# Reshaping a nanobody against a Massilia nucleoside phosphorylase

The starting design is a 125-residue nanobody that lays its CDR3 loop along a strand of pyrimidine/purine nucleoside phosphorylase from Massilia, with CDR2 alongside.

Target sequence: MGNSQFDHVSVTKKANIYFDGKCISHNLVFPDQTRKTLGVIMPGTLTFGTDTPEVMEIVQGKCRARIGPDGEWKTYEGGQQFRVPGQSSFEIEVSEPVHYVCHFSNQ

Starting nanobody: QVQLVETGGGLVQAGGSLRLSCAASGRSLSSLIMAWFRQAPGTEREFVALIGRYGYTNYADSVKGRFVISRDNDKNMAYLQMNSLKSEDTAIYYCGAGEVDGGTYPFNPNSNYYWGQGTQVTVSS

Here is the predicted structure of the unmutated complex.
């Protein structure tokens, strides 16, 4: 069952810390120079803006999210993901700690 | 570092308008998101509006259609035009500037923003 890891990545030692510690992540750089973040969101409701498109992959946990203030709430658990357009925002309501990967510029 | 100074607050009758200004120094605003938050006595600081580096705007539900955020990077200024003011808009208004990390940025008032000292807006009936 040990397939939930990234190999051969550079990890920035300084963490990204948001919302007084409720969201913490690290930047990853892959050999092909693509970039992702690997993080945890503790229970609560957080809102993020997005300059560029991204995909939020939920590795573990339970949440619901909506894209923009008028978006429909949808529930997500481990193994699911949602796309956020650039020049937009999303709100995420976490009920069980979310372990996530954020993929930028996902083609 | 960036220093932020708000101006334009004051006393205004309900239904009136005010325009808040946020002057920045020490750094260009072009690399920052700009936001306004407000705090009434006995409450937590709440989000009012933000404007992204490239013009994306977002507003709290309570001010949509009445407030307009804007920025002028050439003048290193951000603005909040407040129309159709109500008594519940009475608060200290804070200008904030936020870093963008990886293309994502937080909205919440307890984010690591650079903050101004605030300007009082009082709406009388």
């Amino acid at each position: 069952m040990g397939n939930s890891q990234f190999d051969h990545v550079s990890v920035t030692k300084k963490a990204n810390i948001y919302f007084d510690g409720k969201c913490i992540s690290h930047n990853l750089v892959f050999p092909d120079q693509t970039r992702k973040t690997l993080g945890v969101i503790m229970p609560g409701t957080l809102t993020f803006g997005t300059d560029t498109p991204e995909v939020m992959e939920i590795v573990q946990g339970k949440c619901r999210a909506r894209i923009g203030p008028d978006g429909e709430w949808k529930t997500y658990e481990g193994g699911q993901q949602f796309r956020v357009p650039g020049q937009s925002s999303f709100e995420i309501e976490v009920s069980e700690p979310v372990h996530y990967v954020c993929h930028f510029s996902n083609q | 570092q960036v220093q932020l100074v708000e101006t334009g607050g004051g006393l205004v009758q309900a239904g009136g308008s005010l325009r808040l200004s946020c002057a920045a120094s020490g750094r260009s605003l072009s690399s920052l998101i700009m936001a306004w938050f407000r705090q009434a006595p006995g409450t937590e600081r709440e989000f009012v509006a933000l404007i992204g580096r490239y013009g994306y705007t977002n507003y709290a539900d309570s001010v949509k259609g009445r407030f307009v955020i804007s920025r002028d990077n050439d003048k290193n200024m951000a603005y909040l035009q407040m129309n159709s003011l109500k008594s519940e808009d009475t608060a200290i208004y804070y200008c904030g500037a936020g870093e963008v990390d990886g293309g994502t940025y937080p909205f919440n008032p307890n984010s690591n923003y650079y903050w101004g000292q605030g300007t009082q807006v009082t709406v009388s009936s």

Numbering runs sequentially along each chain, without an antibody scheme. Binder G103, Y105 and F107 form backbone hydrogen bonds with target D51, G49 and T47, respectively. All structures and binding changes here are computational predictions, not observations. Each trial makes replacements in the parent sequence, the best binder so far.

## N110V

N110 in CDR3 grazes target D20. How does N110V change binding? It leaves predicted binding about as it is. Valine makes no lasting contact, suggesting that the original touch contributes little here. The parent sequence stays.

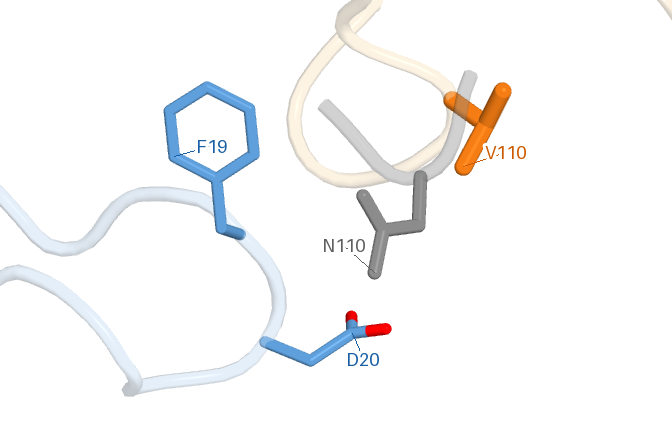
N110V near target F19 and D20, with the old side chain gray, the new one orange and target residues blue. Throughout, dashed lines are the polar contacts of just the one model drawn; the text goes by what most predictions agree on, which may be fewer bonds.

## P106A

P106 in CDR3 rests against target Y18 and F19. Is the binder worse after P106A? No, it is predicted to bind better, and P106A is carried forward. Alanine touches the same aromatic residues, so the contacts do not explain the gain. Removing proline's ring may let the backbone settle more comfortably.

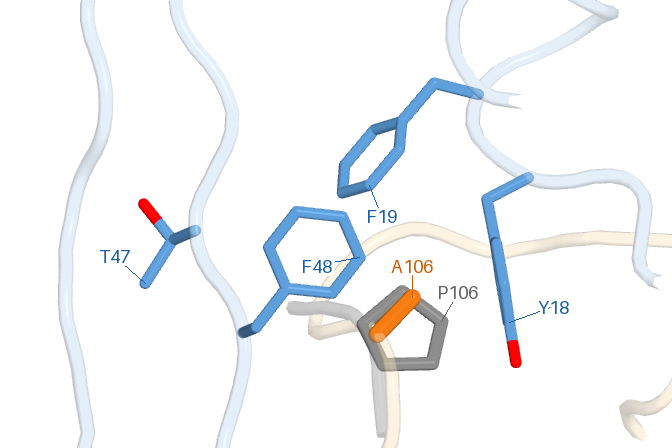
P106A beside target Y18, F19 and F48.

## R53S + T104L

R53 in CDR2 forms a salt bridge with target D51, while T104 in CDR3 touches target F48 and hydrogen-bonds to target E54. Does R53S + T104L leave binding unchanged? No, predicted binding drops sharply, and the pair is discarded. No reliable bound arrangement emerges. Both replacements remove polar partners for the target's acidic side chains, so either could be responsible.

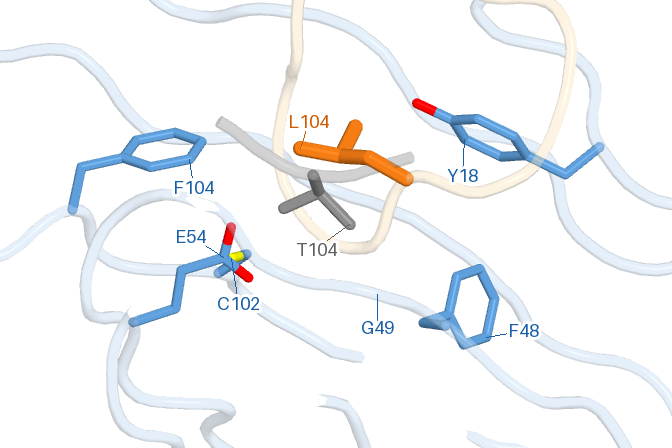
T104L among target F48, E54 and F104.

## R53K + Y56I

Near binder R53's bridge to target D51, Y56 in CDR2 lies against target Q87, S88 and S89, hydrogen-bonding to the last. Is the R53K + Y56I variant a poorer binder than the parent sequence? Yes, it is predicted to be far poorer, with no dependable placement. Lysine keeps the charge but changes its geometry, and isoleucine lacks tyrosine's ring and hydroxyl. Their effects cannot be separated, and neither is kept.

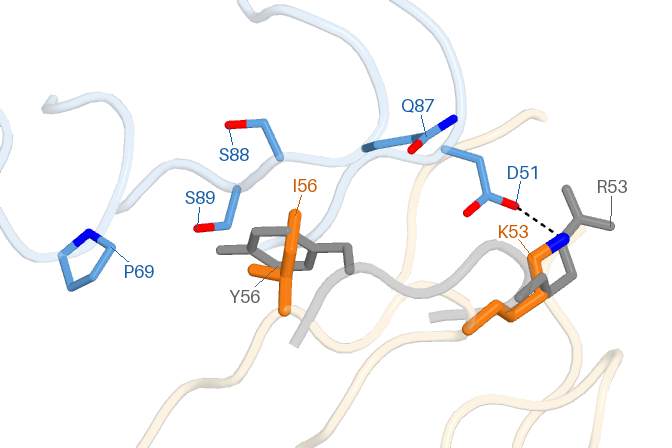
R53K + Y56I near target D51, Q87 and S89.

## Y56E + F107D

Binder Y56 covers target Q87 through S89. F107 in CDR3 pairs with the backbone of target T47 and leans on target T47, F48 and S89. Should we worry that Y56E + F107D might wreck binding? Yes, binding is predicted to worsen greatly, and the parent sequence stands.

The nanobody shifts: its E56 meets target T47 and G49, and its D107 hydrogen-bonds to the backbone of target F19. Binder Y54 and N58 gain contacts while D101 and N108 lose some. Carboxylates are costly to bury and probably substitute poorly for aromatic packing.

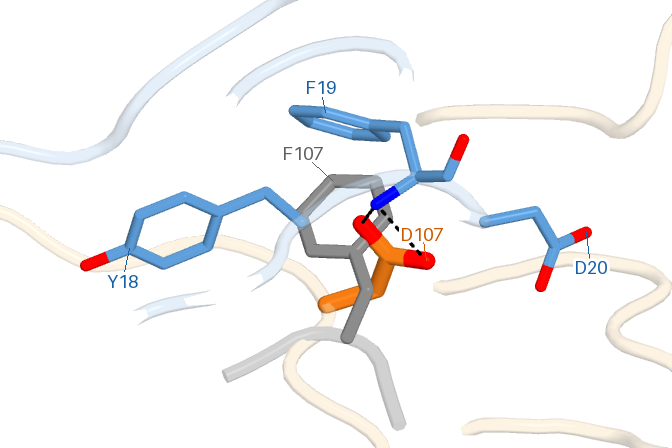
F107D with target Y18, F19 and D20.

## G103R + T104L

In CDR3, G103 bonds to the backbone of target D51, and T104 meets target F48 and E54. Is binding worse or better with G103R + T104L? It is predicted to be far worse, and both are dropped. The model finds no convincing complex. Added bulk at either position may obstruct the close approach that backbone pairing requires.

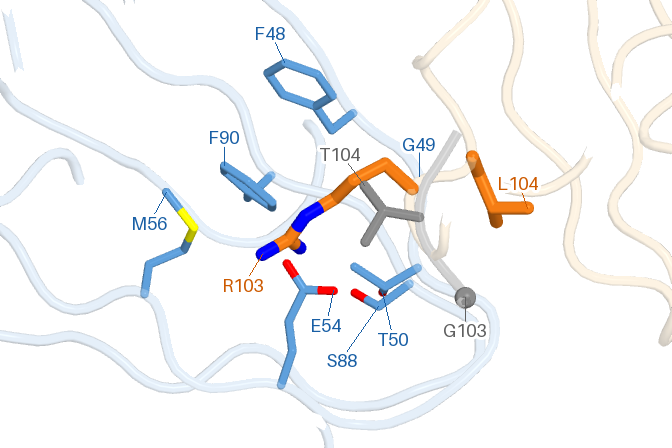
G103R + T104L near target F48, T50 and E54.

## Y56K

Binder Y56 spans target Q87, S88 and S89. What does Y56K alone do to binding? It erodes predicted binding, so tyrosine stays. Lysine reaches only target Q87 and loses the hydrogen bond to target S89, although binder D101 gains one to target S25. A flexible chain probably covers this strand less well than a flat ring.

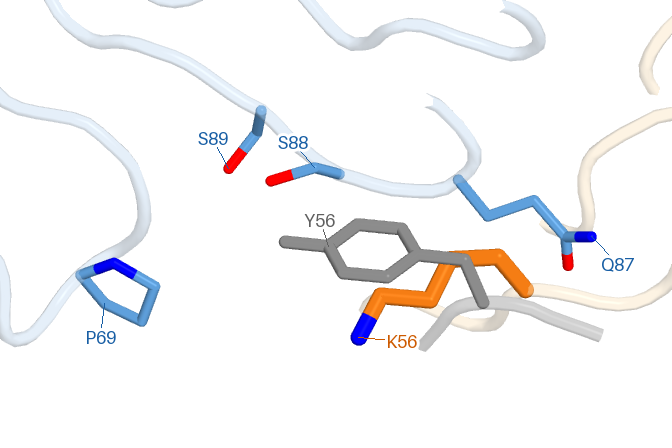
Y56K beside target Q87, S88 and S89.

## Y56R + N58P

In CDR2, Y56 hydrogen-bonds to target S89, which binder N58 only brushes. Is the binder worse after Y56R + N58P? Yes, it is expected to bind worse, and the pair is set aside. Arginine touches target Q87 and S88, while proline makes no persistent contact. Binder F107 also loses its backbone bond to target T47 and its packing against target S89, so the disturbance seems to spread into CDR3.

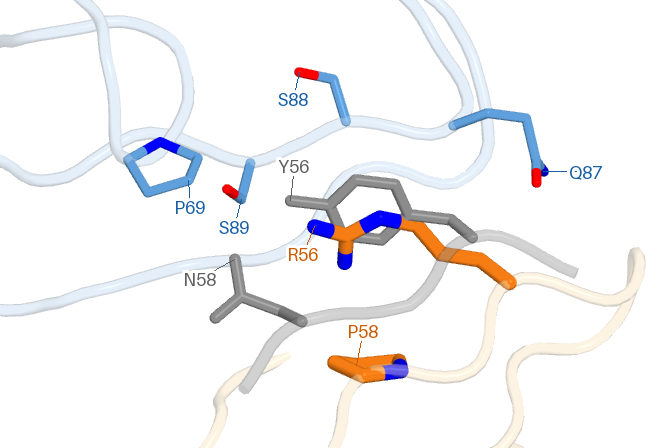
Y56R + N58P near target Q87, S88 and S89.

## Y105L + A106G

Y105 in CDR3 lies along target G49, T50 and D51, pairing backbones with the first. Binder A106 touches target Y18 and F19. Does Y105L + A106G leave binding unchanged? No, computed binding falls steeply, and neither is retained. The binder's placement becomes uncertain. Losing the aromatic surface, loosening the backbone with glycine, or both may unsettle the paired segment.

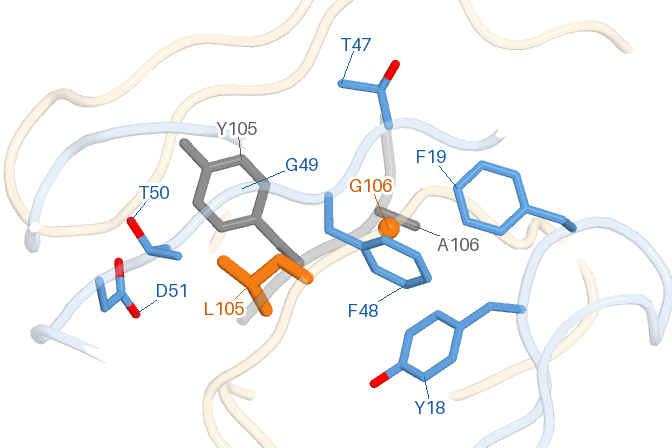
Y105L + A106G with target Y18, F19, G49 and T50.

## G102N + N108S

In CDR3, G102 skims target R35, T52 and F104, while N108 rests on target F19. Is the G102N + N108S variant a poorer binder? No, it is predicted to be far better and becomes the parent sequence.

Binder N102 now presses against target R35 and F104, and binder S108 still touches target F19. Binder D101 trades a hydrogen bond to target Y18 for one to target N27 and loses packing against target N16. Filling space beside the former glycine plausibly helps, but neither replacement is tested alone.

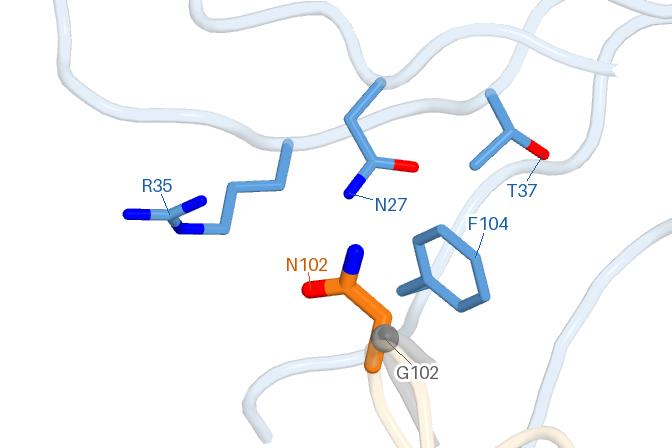
G102N among target N27, R35 and F104.

## V100L

V100 in CDR3 sits just within reach of target D51. Is V100L cause for worry? Yes, binding is predicted to worsen greatly, so valine stays. Leucine actually makes fuller contact with target D51, which does not readily explain the loss. The larger hydrophobic group might crowd this acid or shield it from water.

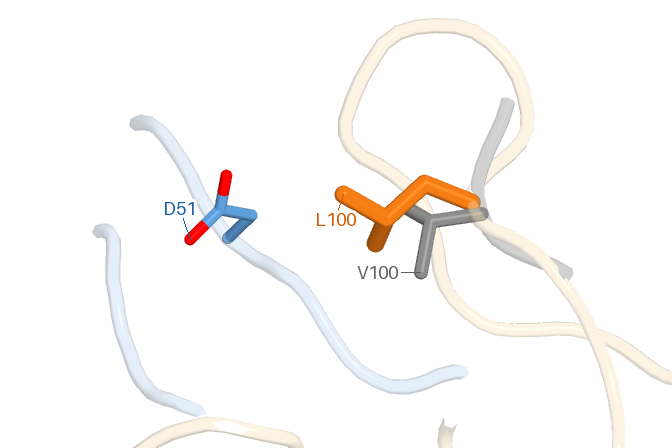
V100L beside target D51.

## Y56K with N102 and S108 in place

Binder Y56 still covers target Q87 through S89. Is binding worse or better with Y56K in this background? Worse again in the model, and tyrosine is retained. Lysine touches only target Q87, and binder D101 loses a hydrogen bond to target N16. The repeat suggests that tyrosine's broader contact matters in both backgrounds.

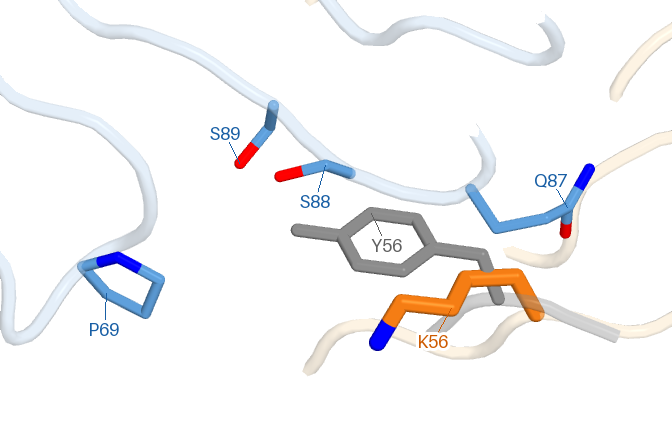
Y56K near target P69, Q87, S88 and S89.

## N112D

N112 in CDR3 has no consistent contact with the target. How does N112D change binding? It boosts predicted binding and joins the parent sequence. Aspartate lightly touches target I17, Y18 and F19. Such faint contacts hardly explain the gain, which may reflect altered charge or loop shape.

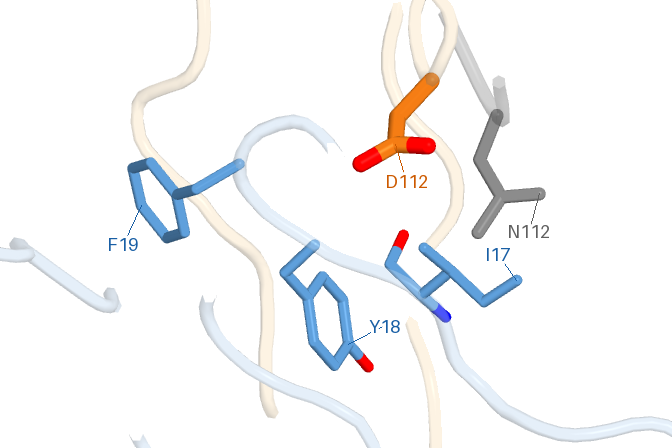
N112D beside target I17, Y18 and F19.

## T104I + N110S

Binder T104 touches target F48 and hydrogen-bonds to target E54, while binder N110 now hydrogen-bonds to target D20. Is the binder worse after T104I + N110S? Yes, it is predicted to bind worse, and the parent sequence stays.

Isoleucine nestles against target F48, E54 and F104, while serine merely brushes target F19 and D20. Both hydrogen bonds disappear, which probably outweighs the extra packing and a new salt bridge from binder K64 to target D70.

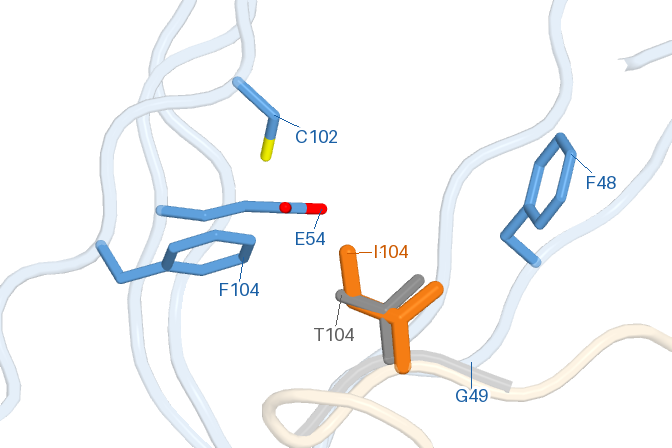
T104I among target F48, E54 and F104.

## Y54R + S111G

Y54 in CDR2 leans on target D51 and Q87, and S111 in CDR3 grazes target D20. Does Y54R + S111G leave binding unchanged? No, modelled binding goes down, and the pair is dropped. Arginine hydrogen-bonds to the backbone of target D51 without reproducing the ring's packing, and glycine holds no stable contact. Lost packing or a looser loop could account for the decline.

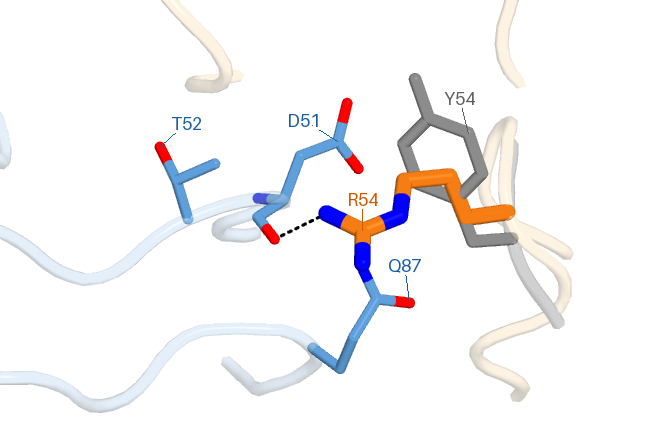
Y54R near target D51, T52 and Q87.

## G103R

Binder G103 pairs with the backbone of target D51. Is the G103R variant a poorer binder than the parent sequence? Yes, far poorer by prediction, and it is not kept. Even with binder T104 intact, no trustworthy complex forms in the model. Despite the nearby acids, this position probably lacks room for arginine or needs glycine's backbone freedom.

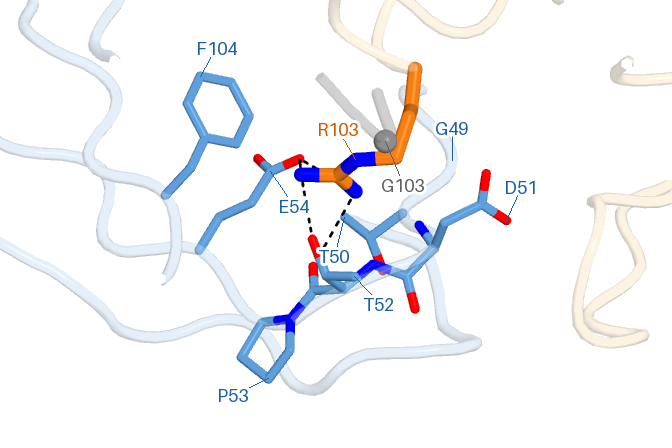
G103R among target T50, D51 and E54.

## What this target wants from a binder

The best design carries G102N + P106A + N108S + N112D and is predicted to bind far better than the start, with a confidently modelled interface.

Final nanobody: QVQLVETGGGLVQAGGSLRLSCAASGRSLSSLIMAWFRQAPGTEREFVALIGRYGYTNYADSVKGRFVISRDNDKNMAYLQMNSLKSEDTAIYYCGAGEVDNGTYAFSPNSDYYWGQGTQVTVSS

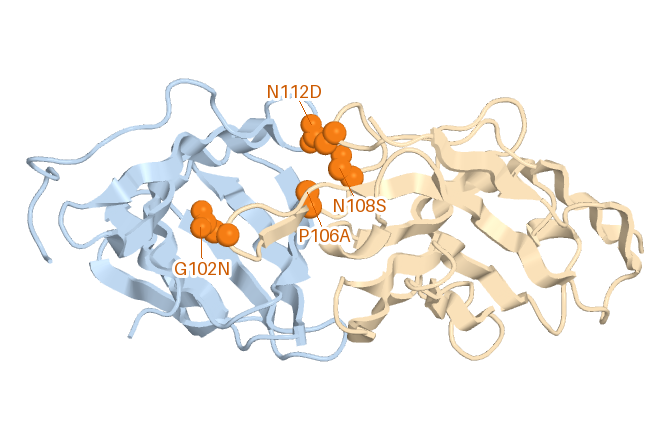
The final complex, with the target pale blue, the binder pale orange and changed side chains as orange spheres.

The predictions favor a CDR3 that pairs its backbone with target T47, G49 and D51 through binder F107, Y105 and G103. Within that stretch, they favor threonine at 104, offering a hydroxyl to target E54, and a small alanine at 106 against target Y18 and F19. Around it, they favor binder N102 together with S108, and aspartate at 112. In CDR2, they favor tyrosine at 56 across target Q87 through S89. Binder R53 and Y54 also appear worth keeping beside target D51, though they, like T104, Y105 and F107, are replaced only in paired trials.

The predictions argue against extra bulk at binder positions 100 and 103, exchanging interface aromatics for charged side chains, and giving up polar contacts with the target's acids for hydrophobic packing.